Student: The target is a DUF1840 domain-containing protein from Gammaproteobacteria, with this sequence: MLVTFETQAHANITMFGEVAVTLLKLMGLSGTVPGALLAADVPAALERLRQAVAEQSDVPLDPAREPAAKDTGEERHVSLGHRALPLIKLLEDAAAAGQNVMWDNP

The starting design is a 73-residue minibinder: SYSEEDQQFKIMVDTLTDREVVRGFDEIYEEVKRSGSEKLRRKLKKLLRILIEELGRRGGDEAPYREMLREVQ

The predicted pose of the binder on its target:
């Protein structure tokens, strides 16, 4: 499933639905698609997402457990912060411009 | 330049694991087959090309995926 985030303040962002729903829930939303944030609600949602990212990025994988990495090789590990970054930038632009944010399937 | 929307999709794809890139290709491929809208099909095929290029950048074999893309007219 694909989800596209739209606002007049930023280029559209399309992402896979599992990622999108995860980020929406971190923003304090239900994760339903389609949906919207009114401009007045965008700053609070942005702050919730930023806080969620900050809290999880400081949870270490135990350093003593990291050497137990599998021989599966090049599996790319990506932090929650990296996955959230595109949406954070969209929300920042929407908040600064006082614009609504909407999301739906393409 | 590439559209800004295409650039944002590339940024999102960069955050995916190898398995998620392959799964994402399969999901979009099935959506192309289901779509009756030519405009949506063209958009989805562009996304498939982006995923194939990323698989190649990660060292994957692009040929089977390019064959699949060619089959969805």
């Amino acid at each position: 499933m694909l989800v596209t985030f739209e606002t007049q303040a930023h280029a559209n962002i399309t992402m896979f639905g599992e990622v999108a729903v995860t980020l929406l829930k971190l923003m304090g939303l239900s994760g339903t698609v389609p949906g919207a944030l009114l401009a007045a609600d965008v700053p609070a949602a942005l702050e919730r997402l930023r806080q969620a990212v900050a809290e999880q990025s400081d949870v270490p994988l135990d350093p003593a457990r990291e050497p137990a990495a599998k021989d599966t090789g090049e599996e790319r590990h990506v932090s929650l912060g990296h996955r959230a970054l595109p949406l954070i930038k969209l929300l920042e632009d929407a908040a600064a411009a006082g614009q609504n944010v909407m999301w739906d399937n393409p | 330049s590439y559209s800004e929307e295409d650039q944002q999709f590339k940024i999102m794809v960069d955050t995916l694991t190898d398995r998620e890139v392959v799964r994402g290709f399969d999901e979009i491929y099935e959506e192309v087959k289901r779509s009756g809208s030519e405009k949506l099909r063209r958009k989805l095929k562009k996304l498939l090309r982006i995923l194939i290029e990323e698989l190649g950048r990660r060292g994957g074999d692009e040929a089977p995926y390019r064959e699949m893309l060619r089959e969805v007219q």

How does it sit?

Tutor: Every structure and outcome here is a computed prediction, with nothing measured. Along binder helix 1, Q8, F9 and M12 lie against the target stretch from H10 to F16, much of it strand. Binder L16 and I28 also meet target F16, and I28 reaches target L2. Binder D14, E20 and R23 form salt bridges with target R76, R83 and E18 respectively, while L40 in helix 3 rests on target P106.

Student: What does E5L/L51M do in the first round?

Tutor: It ranks far lower than the start. Binder E5 in helix 1 originally lies against target N12, and L51 in helix 3 grazes target F16. The variant has no reliable placement, so neither substitution can be singled out.

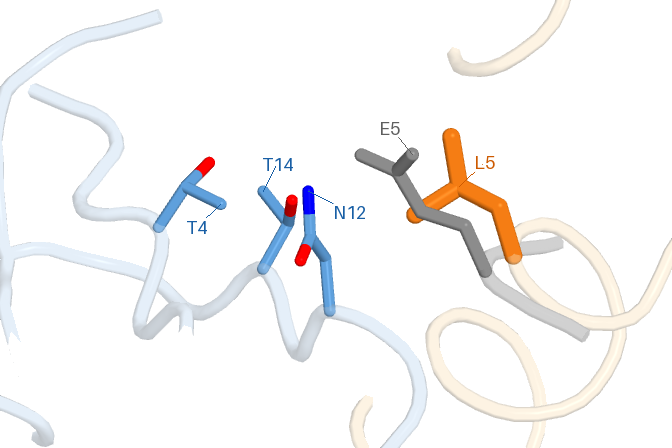
E5L near target T4, N12 and T14, with the old side chain gray, the new one orange and target residues blue. Throughout, dashed lines are the polar contacts of just the one model drawn; a bond that most other predictions lack is treated as absent in the text.

Student: And Q8N?

Tutor: This ranks higher and becomes the current lead. The glutamine touches target H10 and I13. Asparagine keeps the latter contact and hydrogen-bonds to the backbone of target N12, while binder F9 gains contact with target F16. The shorter side chain probably puts its amide at a better distance from that backbone.

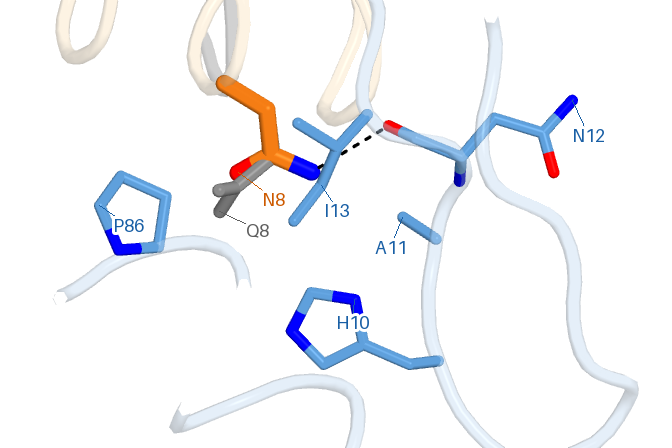
Q8N with target H10, A11, N12, I13 and P86.

Student: What about N8Q/L44E?

Tutor: The pair ranks lower. Restoring glutamine gives up both contacts just gained. In helix 3, L44 brushes target L2, whereas glutamate finds no steady partner. The reversal could explain the drop, though a charge at 44 may contribute.

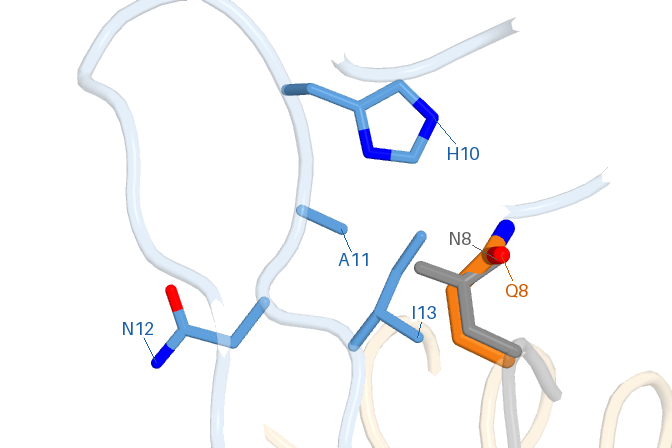
N8Q with target H10, A11, N12 and I13.

Student: How does E31M/L47F fare?

Tutor: It ranks higher, so both join N8 in the current lead. In helix 2, E31 has no lasting target contact, but methionine settles against target L2. In helix 3, L47 only skims target L2 and T14, while phenylalanine presses against that threonine. Added nonpolar packing plausibly helps, though the credit cannot be divided.

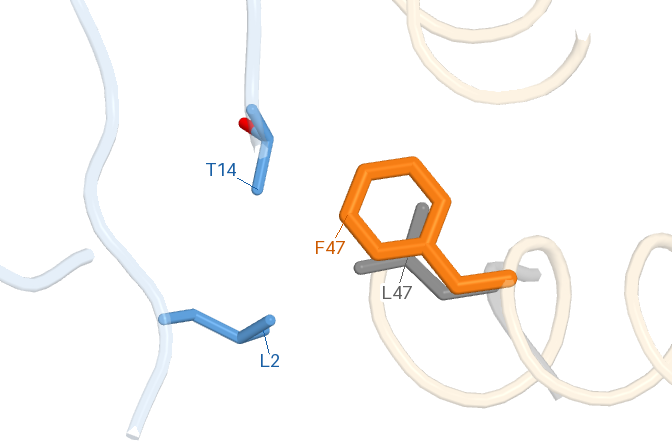
L47F beside target L2 and T14.

Student: What comes of E5Y/M12F?

Tutor: That design ranks far lower. In the current lead, E5 touches target N12 and hydrogen-bonds to target T14, while M12 fits against target M15 and F16. With the two rings, no dependable pose emerges; they may crowd helix 1 off the strand.

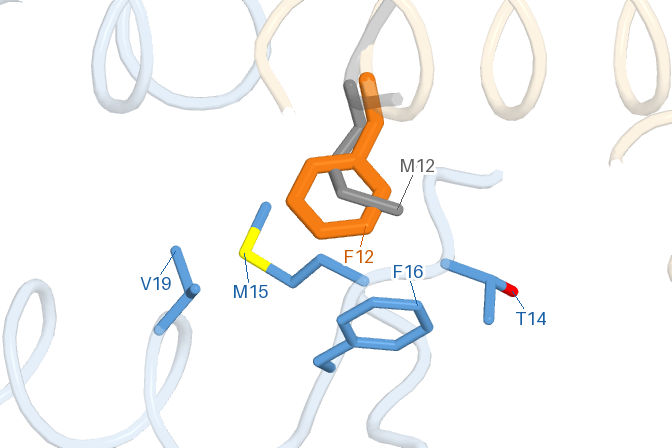
M12F with target T14, M15, F16 and V19.

Student: And I28Y alone?

Tutor: It also ranks far lower. This helix 2 isoleucine contacts target L2 and F16, and the tyrosine variant cannot be placed with confidence. A large ring with a polar tip probably fits that hydrophobic spot poorly.

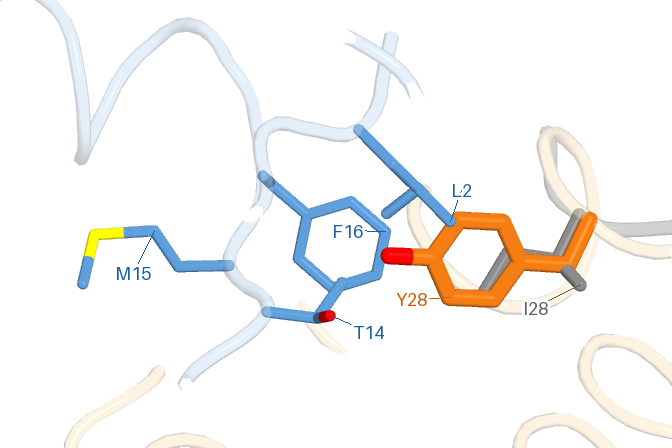
I28Y laid onto the earlier design's pose, with target L2, T14, M15 and F16.

Student: Where does L44V/F47D land?

Tutor: Far lower in the ranking. Binder L44 lightly touches target L2 and F47 lies on target T14, but the variant's position is uncertain. Replacing an interface ring with a charge that is costly to bury is a likely cause, although valine's effect is not separated.

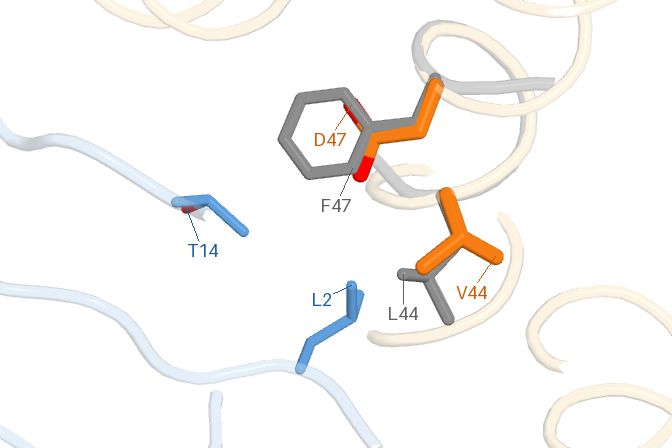
L44V/F47D near target L2 and T14.

Student: What happens with L51A?

Tutor: The design ranks far lower. Leucine only grazes target F16, and alanine has no steady contact. A hydrogen bond from binder N8 to the backbone of target A11 also disappears. The drop seems large for those losses, so leucine may also support the binder's own helical packing.

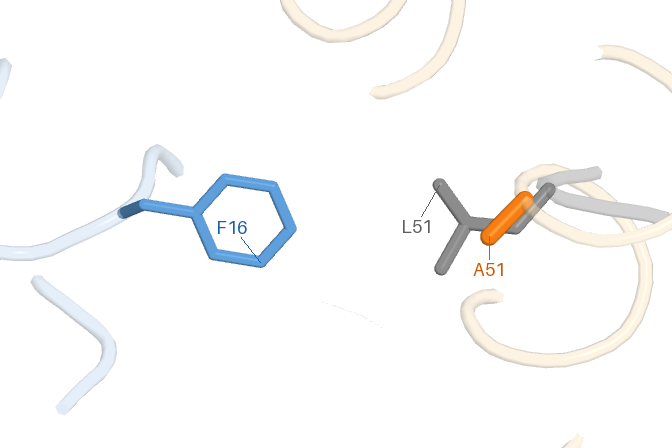
L51A beside target F16.

Student: How about K10I/K43M?

Tutor: This pair ranks higher, and both are carried forward. In helix 3, methionine reaches target P106, which K43 does not engage; a flexible nonpolar chain suits a proline ring. Position 10 in helix 1 has no steady target contact either way, but its contribution cannot be excluded. The bond from binder N8 to target A11 is lost here too, so it appears dispensable.

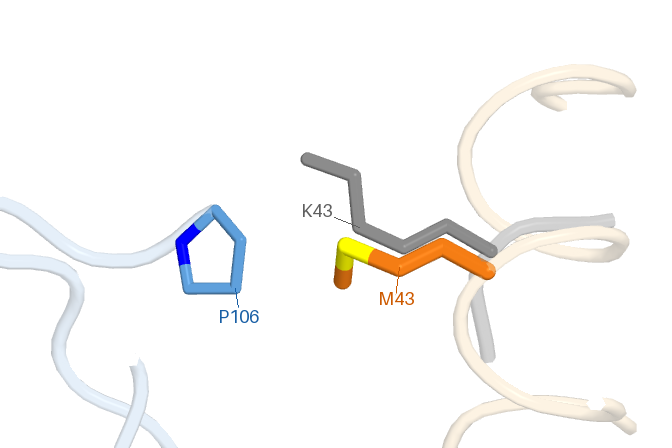
K43M beside target P106.

Student: What does the round with Y29H/L55I show?

Tutor: It ranks about level, and the current lead stays. Neither position 29 in helix 2 nor 55 in helix 3 holds a target contact before or after, which fits the lack of change.

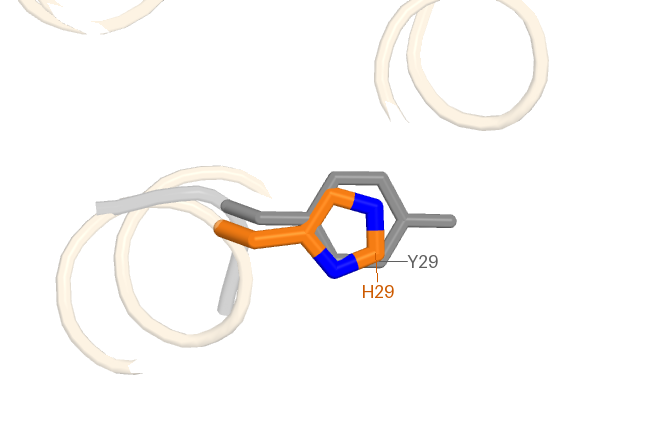
Y29H, with no target residue close enough to draw.

Student: And F25L/L40V?

Tutor: Together they rank lower. Position 25 in helix 2 makes no steady target contact with either side chain, and valine at 40 still meets target P106, as leucine does. The contacts leave this drop unexplained.

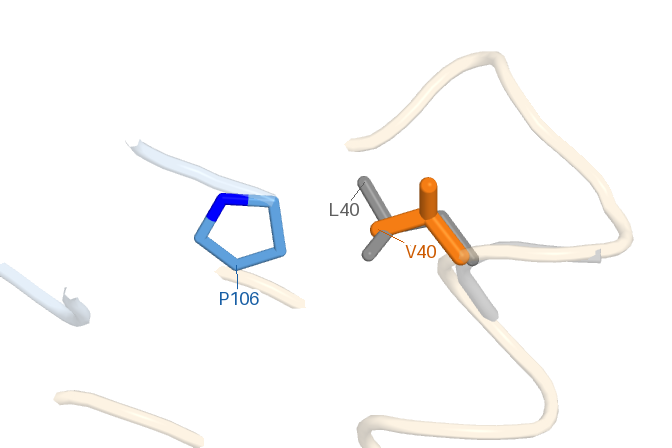
L40V beside target P106.

Student: What about L40V by itself?

Tutor: That ranks lower too. Here valine only brushes target P106, suggesting that leucine's extra reach is useful. Valine does keep the contact in the previous round, so that explanation is tentative.

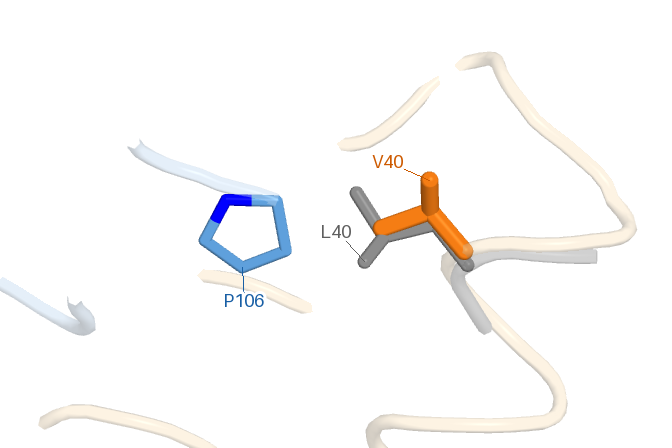
L40V with target P106.

Student: How does R23K compare?

Tutor: Its rank is essentially unchanged, and R23 stays. Either side chain forms the salt bridge from helix 2 to target E18, so lysine's positive charge appears to serve equally well.

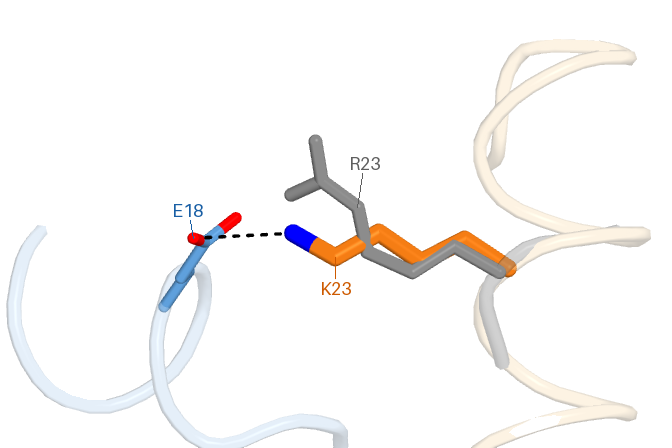
R23K beside target E18.

Student: What follows from L16W/E20W?

Tutor: A far lower rank. The substitutions replace a loop leucine lying on target F16 and a helix 2 glutamate paired with target R83, and no trustworthy pose remains. Excess bulk, the missing charge or both could be responsible.

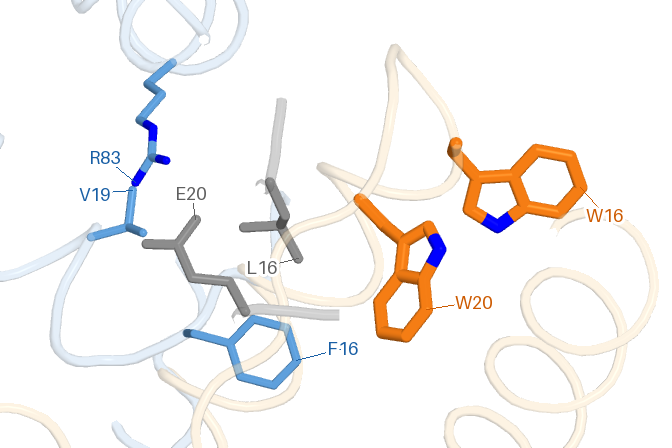
L16W/E20W laid onto the earlier design's pose, with target F16, V19 and R83.

Student: And I10P/I28V?

Tutor: This ranks far lower as well, with no reliable placement. Binder I10 has no steady target contact, but proline could disrupt helix 1. Valine at 28 offers less to target L2 and F16 than isoleucine does. Either might account for the result.

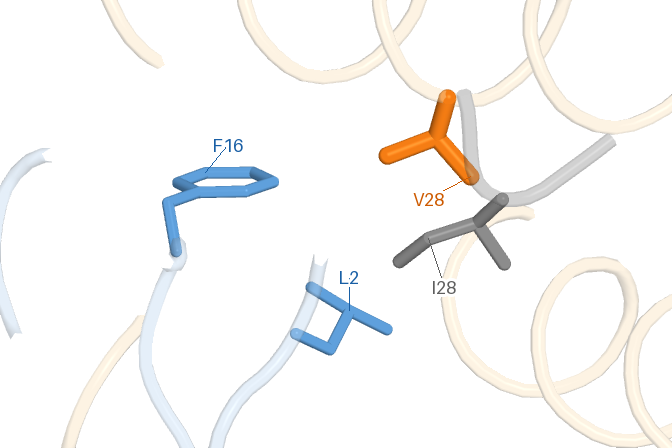
I28V near target L2 and F16.

Student: How does D18H/I28F turn out?

Tutor: It ranks far lower than the current lead. In helix 2, histidine loses D18's faint contact with target E75. Phenylalanine at 28 keeps target L2 but loses target F16. The pose shifts, separating binder M31 from target L2 and binder L40 from target P106. Alongside I28Y, this suggests a ring at 28 fits poorly, though D18H may share the blame.

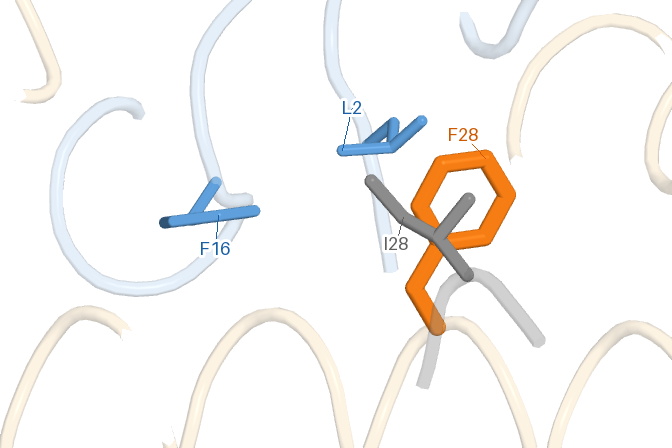
I28F near target L2 and F16.

Student: What does S37D do?

Tutor: It ranks lower. Neither serine nor aspartate at this binder loop position steadily touches the target, so the contacts offer no explanation.

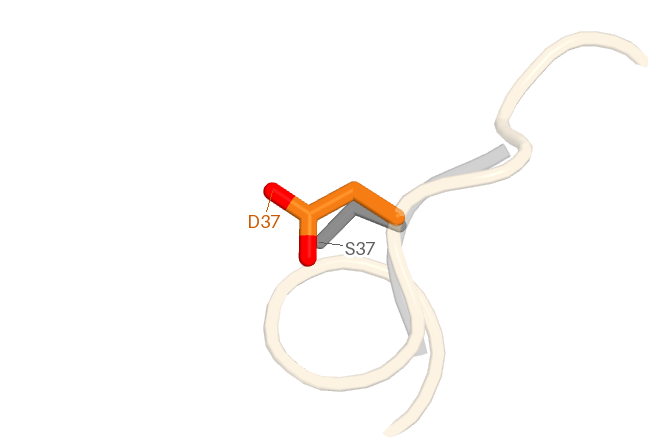
S37D, with no target residue close enough to draw.

Student: Which design is best overall?

Tutor: The one carrying Q8N/K10I/E31M/K43M/L47F, which ranks far higher than the start and has a confidently predicted interface: SYSEEDQNFIIMVDTLTDREVVRGFDEIYEMVKRSGSEKLRRMLKKFLRILIEELGRRGGDEAPYREMLREVQ

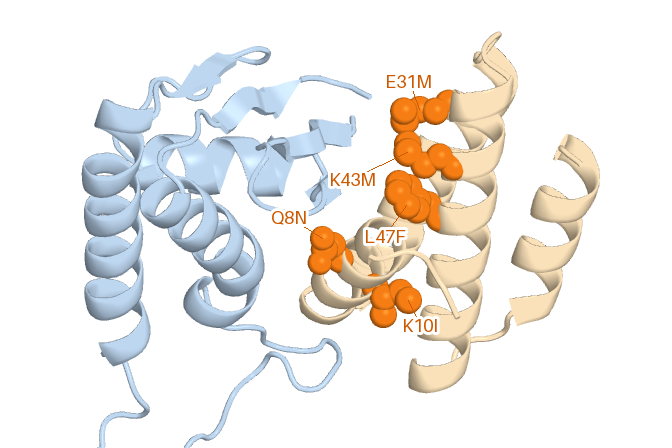
The final complex, with the target pale blue, the binder pale orange and side chains that differ from the start as orange spheres.

Student: So what does this target want from a binder?

Tutor: The predictions favor closely fitted hydrophobic side chains over its strands: binder F9, M12, L16, I28, M31 and F47 around target L2, T14, M15 and F16. They also favor a short amide at binder position 8 for the backbone of target N12, and long nonpolar chains at 40 and 43 for target P106. The best design keeps acidic residues at 14 and 20 opposite target R76 and R83, and a positive charge at 23, where arginine or lysine can pair with target E18.

They argue against an aromatic ring at binder position 28, shortening L40 or L51, and aspartate at 37. Less certainly, because the substitutions come in pairs, they discourage bulky rings at 5, 12, 16 and 20, negative charge at 44 or 47, and proline within helix 1.